# Reading a predicted interface: a three-helix minibinder against a DUF1801 domain

The target is a DUF1801 domain-containing protein from Actinomycetes, and the sequence used here may be only one domain of it. The binder is a 64-residue minibinder. All structures and outcomes below were computed, not measured, so every statement about binding is a prediction.

Target sequence: MTADPQTVEGYFAALPEATRTALQEVRSTLHDAIPGAQEKISYGIPTLTLRGRNVVSFAGWAKHLSIYPIPAAPEGSELAQRLEAHRSGRGTLKFPLSEPVPLDLVRAVGVLFADQAAGTDPLS

Starting binder: SEEEKEIVDDLKDDLIYVLIFGDAEEMISLIEELEKVKEEFKNSEYPETVIEFIEMVKEKYANQ

The predicted pose of the binder on its target:
Amino acid sequence: MTADPQTVEGYFAALPEATRTALQEVRSTLHDAIPGAQEKISYGIPTLTLRGRNVVSFAGWAKHLSIYPIPAAPEGSELAQRLEAHRSGRGTLKFPLSEPVPLDLVRAVGVLFADQAAGTDPLS
Amino acid sequence: SEEEKEIVDDLKDDLIYVLIFGDAEEMISLIEELEKVKEEFKNSEYPETVIEFIEMVKEKYANQ
């Protein structure tokens, strides 16, 4: 455990083993879904970026994992309904550690972020 | 208690979301919410560190 972890690896090293293992699966899944994403620490939290812009952040807590923010999904879709079922607070997807992390949903989240990052760029 | 720790973790989630992805209006709204939470904590057995967390957030971000 580092005294001032300003790296993603330092963040993970400080987590309890079960939390670390589960969050590593989230981390790997998001990287697979967001080609070209780079990693940094933002306010102490692992964050993926594309072209210097924050795309998605994720964290491990005592009893749950978090992904921020909640991506937009087609209104009325089954995906939007699944995302809403995991909503916590202002903009968090919450995944209890007492249950397997739904990595299929995490992958869909990553795809949405990758698509939205490409589609929201200003005209160049 | 474990329940109290889960409440704190949810508040930290909101702070992180607002800091990384939110704007000034969302920060103001969050600070207002934290004031209400602090009042609830004054009448409970919640740890003192939760109040200190909220005061830190206010001190660092309320005047942005």

The site on the target combines strands and loops. Its strands offer a greasy, partly aromatic surface around Ile45, Val55, Val56 and Tyr68. The surrounding loops bring Tyr43, Trp61, Pro69 and the stretch from Ser88 to Thr92, including the positively charged Arg90. Lys94 adds another positive charge. The binder met this surface mainly with helix 1, with help from helix 2.

Each step below began from the best design so far, called the baseline. A design that clearly outranked the baseline replaced it; otherwise the baseline stayed as it was.

## Helix 2, the loop beyond it, and the acidic face of helix 1

The first step was E25K/N43Y. Glu25 sat on helix 2 and Asn43 in a loop, and neither had a steady contact with the target. The new design ranked higher and became the baseline. Lys25 and Tyr43 of the binder made no steady target contact either. Elsewhere, the binder's Asp14 gained a salt bridge with the target's Arg90, while Glu6 lost its contacts with Lys63. The new salt bridge may have helped, but the contacts do not show how either replacement produced it.

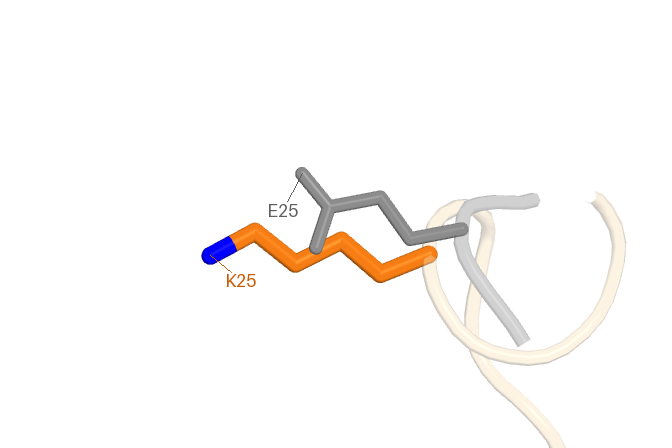
Close-up of E25K, with the old side chain in gray and the new one in orange; target residues would be blue, but none is close enough to be drawn. Throughout, dashed lines are the polar contacts of just the one model drawn; a bond that most other predictions lack is treated as absent in the text.

Next came D10W/K60Y. Asp10, on helix 1, formed a salt bridge with the target's Lys94, and Lys60, on helix 3, only grazed the target's Tyr43. Predicted binding was far weaker. Trp10 found no steady contact, although Tyr60 now packed against Tyr43. Losing a negative charge opposite a lysine probably hurt, but the two replacements were not separated.

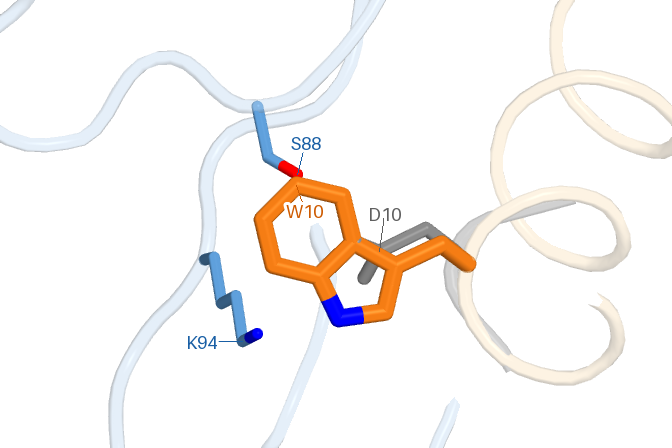
Close-up of D10W, with the target's Ser88 and Lys94.

The following step was D14G/L19R, both on helix 1. Asp14's side chain hydrogen-bonded to the backbone of the target's Arg90, packed against that residue and paired with its charge. Leu19 packed on the target's Tyr43. The model scored this design below the baseline. Gly14 touched nothing steadily, while Arg19 still packed on Tyr43. Two helix 2 contacts with Arg90, from Ser29's backbone and Leu30, also disappeared. Glycine has no side chain to replace the lost interactions, a likely part of the decline.

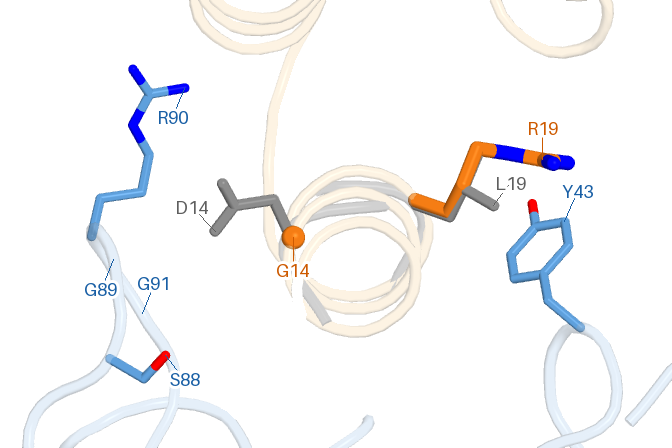
Close-up of D14G and L19R, with the target's Tyr43, Ser88, Gly89, Arg90 and Gly91.

## Along helix 1, from its outer turns to Tyr43

I7V trimmed a helix 1 side chain that had no steady contact with the target. The design ranked about level with the baseline. Val7 made no steady contact either, so a small change between two greasy residues here appears to matter little.

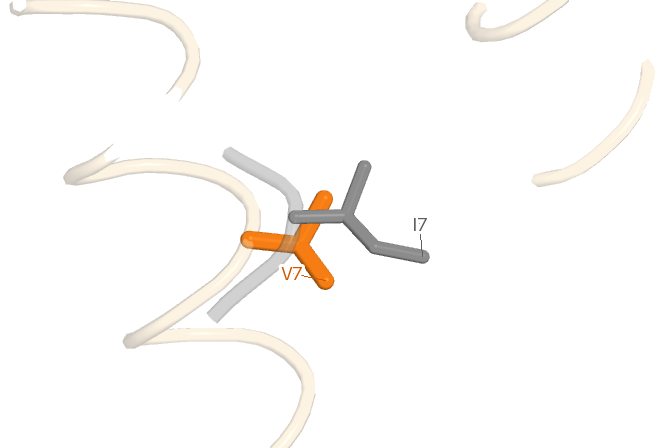
Close-up of I7V, where no target residue is close enough to be drawn.

K12I/E26Y changed two residues at the edges of the site. Lys12 lightly touched the target's Trp61, and Glu26, on helix 2, lightly touched Arg90. By the model, the new design was far less likely to bind. Yet Ile12 packed on Trp61 and Tyr26 on Arg90, both closer contacts than before. Ser29's backbone hydrogen bond and Leu30's packing, both with Arg90, were lost. Those losses may have contributed, but the contacts do not fully explain so large a drop.

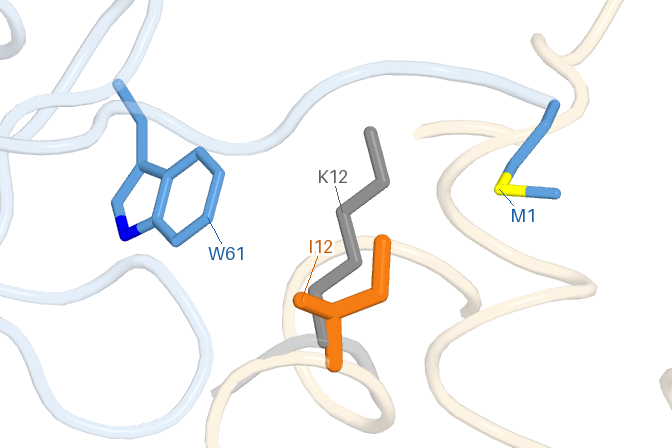
Close-up of K12I, with the target's Met1 and Trp61.

D14F/L19F put phenylalanine at two helix 1 positions: Asp14, which held Arg90 through charge and hydrogen bonding, and Leu19, which packed on Tyr43. The design fell far below the baseline. The model could not place the complex with confidence, so there were no new contacts to interpret. Phenylalanine cannot pair with arginine's charge as aspartate does, which may be part of the reason.

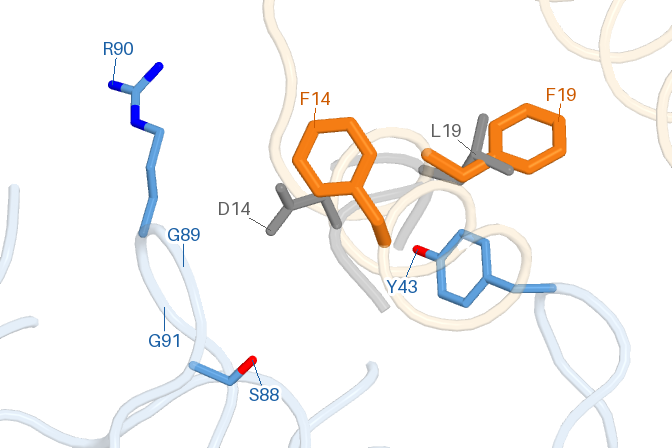
Close-up of D14F and L19F, with the target's Tyr43, Ser88, Gly89, Arg90 and Gly91.

L15F enlarged a helix 1 residue that had no steady target contact. Predicted binding weakened greatly. Phe15 did not reach the target steadily either. Asp9 and Asp13 of the binder gained packing on Trp61, but Asp14 lost its salt bridge with Arg90. The bulkier ring may have shifted the helix slightly, though this is only an inference.

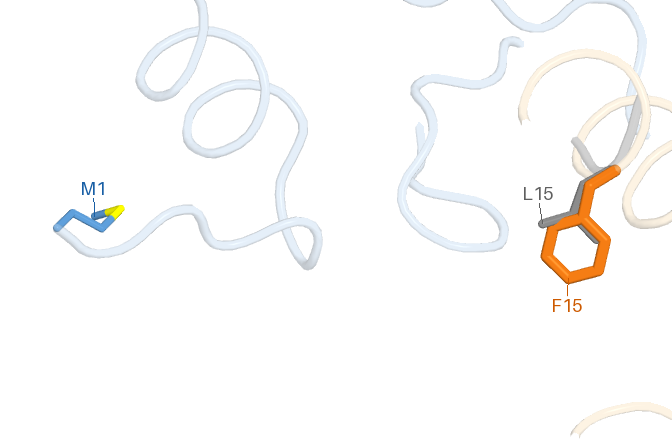
Close-up of L15F, with the target's Met1.

E2D/L19Q paired a shorter acid with a polar residue. Glu2 formed a salt bridge with the target's Lys63, and Leu19 packed on Tyr43. The result ranked lower than the baseline. Asp2 hardly reached Lys63, as its shorter side chain would suggest, while Gln19 still packed on Tyr43. Asp14 also lost its salt bridge with Arg90. The share of each replacement is unknown.

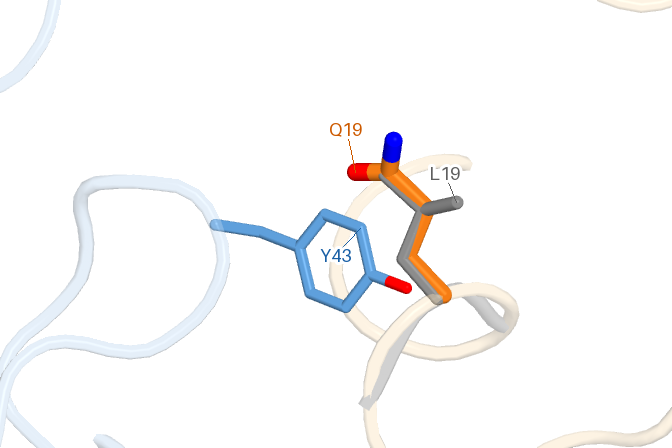
Close-up of L19Q, with the target's Tyr43.

## The Trp61 edge, the greasy patch and helix 3

K12R returned to the position facing Trp61, where Lys12 made only light contact. The model judged this design more likely to bind, and it became the new baseline. Arg12 packed on Trp61. Arginine keeps lysine's positive charge but has a broader, flatter end, which may suit an aromatic neighbor.

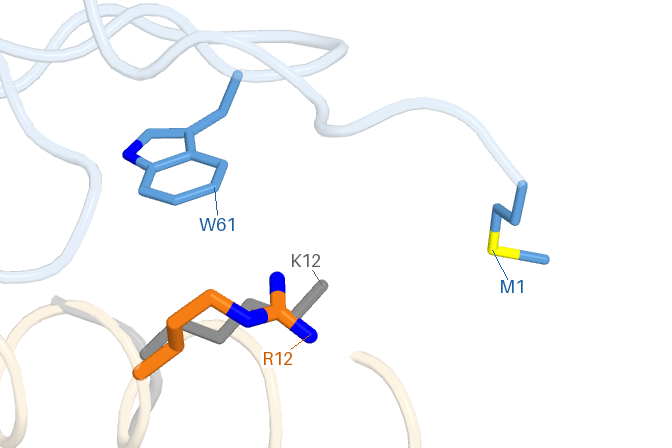
Close-up of K12R, with the target's Met1 and Trp61.

L19M/F21D touched two greasy helix 1 positions. Leu19 packed on Tyr43, while Phe21 covered a broad patch of the target: Asn54, Val55, Val56, Ser57, Tyr68 and Pro69. The new design scored far below the baseline. Met19 kept its contact with Tyr43, but Asp21 barely brushed Pro69. A small charged side chain is a poor substitute for a large aromatic one on a greasy surface, so F21D is the likelier culprit, though it was not tested alone.

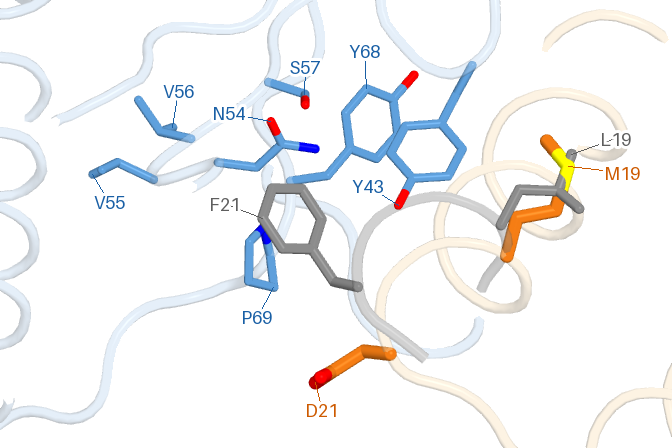
Close-up of F21D and L19M, with the target's Tyr43, Asn54, Val55, Val56, Ser57, Tyr68 and Pro69.

Y17S/K60E came next. Tyr17, on helix 1, packed on the target's Pro69, Arg90 and Gly91; Lys60 grazed Tyr43. Predicted binding was weaker. Ser17 touched only Tyr68, whereas Glu60 gained a hydrogen bond to Tyr43 and packed against it. Asp14's salt bridge with Arg90 was lost as well. Serine's much smaller side chain probably gave up useful packing, which the gain at position 60 did not offset.

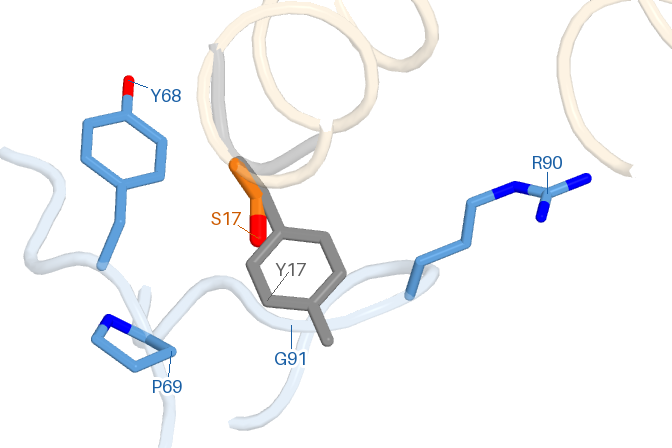
Close-up of Y17S, with the target's Tyr68, Pro69, Arg90 and Gly91.

Y61L altered a helix 3 residue with no steady target contact. The design performed about as well as the baseline in the predictions. Leu61 also stayed clear of the target, which fits the lack of effect.

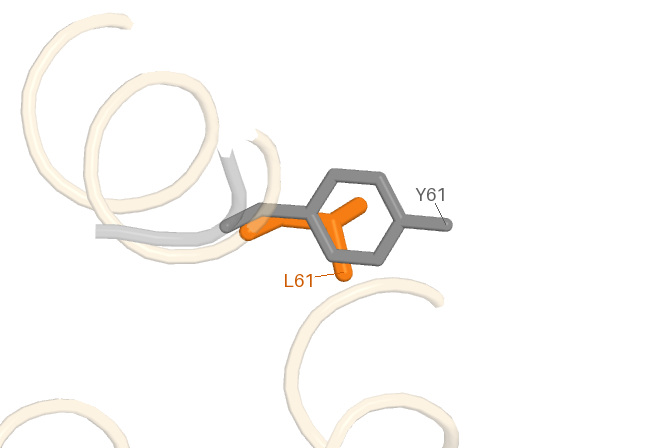
Close-up of Y61L, where no target residue is close enough to be drawn.

## The hydrogen-bonding center and its neighbors

R12K/D13E changed adjacent helix 1 residues. Arg12 packed on Trp61. Asp13 hydrogen-bonded to the target's Trp61, His64, Ser66 and Tyr68, and packed on Tyr68 and Thr92. No clear change in rank followed. Lys12 still packed on Trp61, and Glu13 kept all four hydrogen bonds while adding a salt bridge with Lys94. Both acids carry the same charge, so the longer one could plausibly fill the same role.

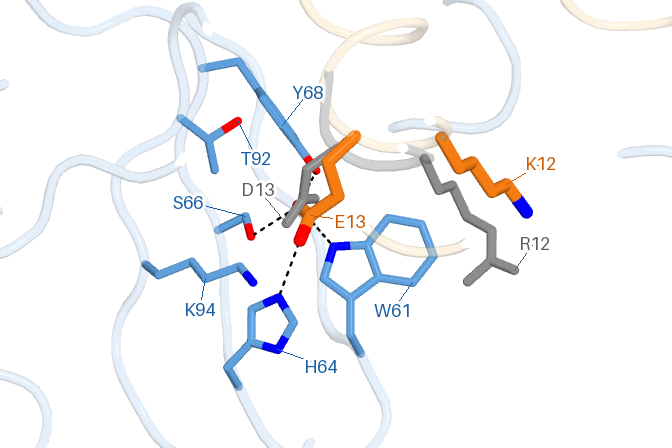
Close-up of D13E and R12K, with the target's Trp61, His64, Ser66, Tyr68, Thr92 and Lys94.

Y17M/L19V exchanged two packing residues, Tyr17 against Pro69, Arg90 and Gly91, and Leu19 against Tyr43. The new design and the baseline were nearly tied. Met17 kept those three contacts and added Tyr68, while Val19 still packed on Tyr43. Greasy side chains of somewhat different shape seem able to serve here.

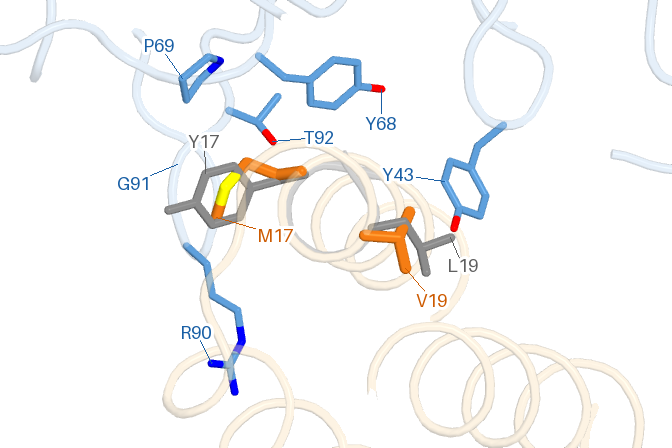
Close-up of Y17M and L19V, with the target's Tyr43, Tyr68, Pro69, Arg90, Gly91 and Thr92.

I7T/P47H involved two residues, on helices 1 and 3, that had no steady contact with the target. This design outranked the baseline and took its place. Thr7 and His47 made no steady contact either. The interface does not explain the gain, and neither replacement can be credited alone.

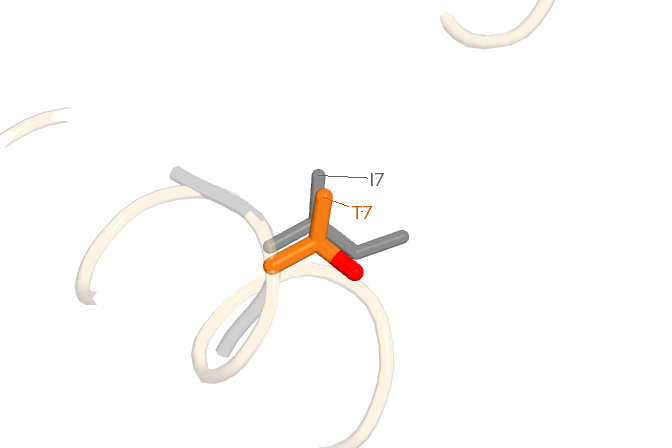
Close-up of I7T, where no target residue is close enough to be drawn.

D14N/F21L tested the Arg90 anchor and the greasy patch together. Asp14 bonded to Arg90's backbone and paired with its charge; Phe21 covered the patch from Asn54 to Pro69. The design ranked below the baseline. Asn14 kept the hydrogen bond and packing but, being neutral, lost the salt bridge. Leu21 reached only Pro69. Either loss could have mattered.

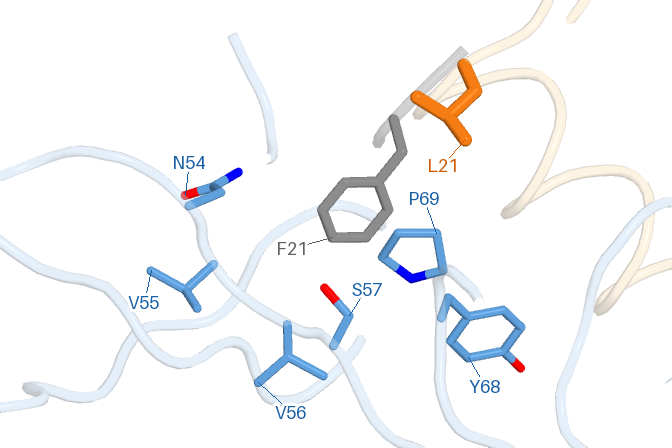
Close-up of F21L, with the target's Asn54, Val55, Val56, Ser57, Tyr68 and Pro69.

K60R kept the positive charge on helix 3, where Lys60 grazed Tyr43. The model saw little difference from the baseline. Arg60 packed on Tyr43, but that extra contact brought no visible benefit.

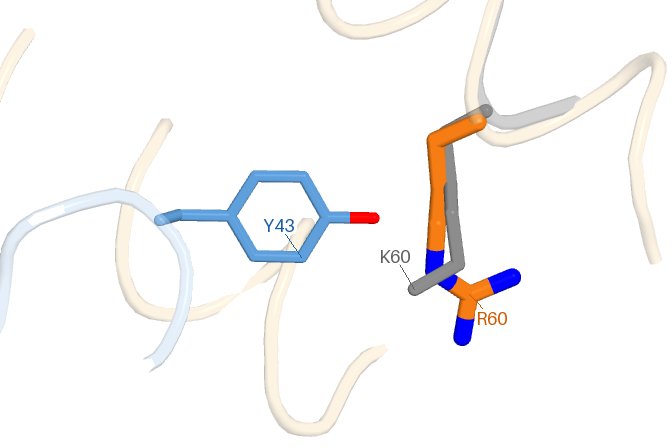
Close-up of K60R, with the target's Tyr43.

D14H altered only the residue holding Arg90 by hydrogen bond, packing and salt bridge. By the model, it was less likely to bind than the baseline. His14 merely brushed Thr92, and Ser29 lost its hydrogen bonds to Arg90. Without aspartate's negative charge, the hold on arginine was probably weaker.

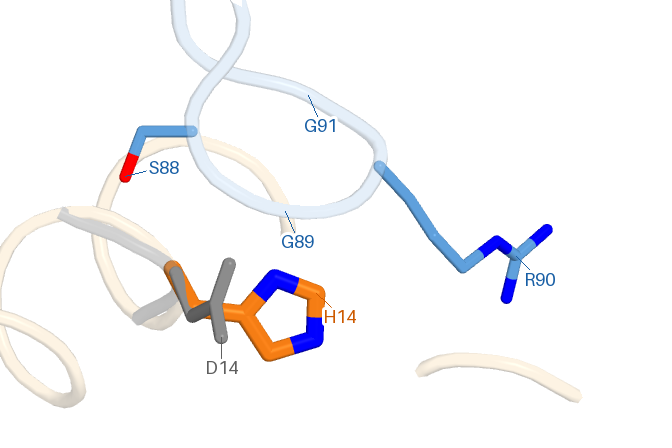
Close-up of D14H, with the target's Ser88, Gly89, Arg90 and Gly91.

## The resulting design

The best design carried I7T, K12R, E25K, N43Y and P47H, and ranked far above the starting binder.

Best design: SEEEKETVDDLRDDLIYVLIFGDAKEMISLIEELEKVKEEFKYSEYHETVIEFIEMVKEKYANQ

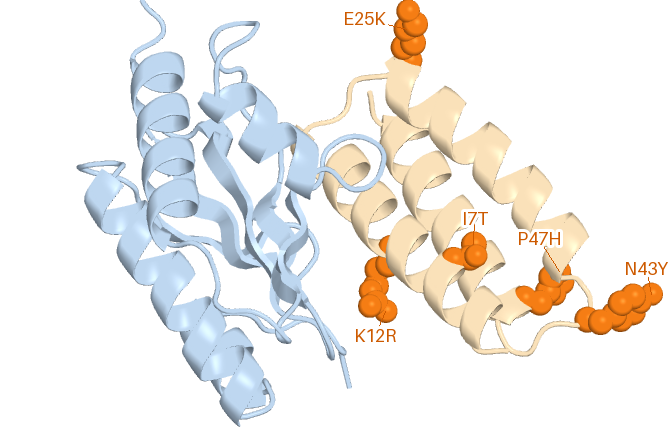
The whole complex, with the target in pale blue, the binder in pale orange and the side chains that differ from the start as orange spheres.

## What this target wants from a binder

The predictions favor an acidic anchor at binder position 14, facing Arg90. Glycine, phenylalanine, asparagine and histidine all ranked lower there, though only histidine was tested alone. Position 13 also suits an acid: aspartate and glutamate both served the hydrogen-bonding center around Trp61, His64, Ser66 and Tyr68. Asp10 opposite Lys94 looks worth keeping, although its one replacement was paired with another.

Position 21 favors a large aromatic side chain over the Val55, Val56 and Tyr68 patch; leucine and aspartate covered less of it in designs that ranked lower. Position 17 accepts tyrosine or methionine, while serine looks too small. Position 19 tolerates leucine or valine against Tyr43, and its other replacements came in combinations that cannot be untangled. At position 12, arginine beat lysine when tested alone, but the two were about level when lysine came with Glu13.

The main things to avoid are losing the charge at position 14, shrinking the greasy contacts at 17 and 21, and enlarging Leu15. More contact is not enough by itself, as K12I/E26Y showed, and some predicted gains came from residues that never touched the target.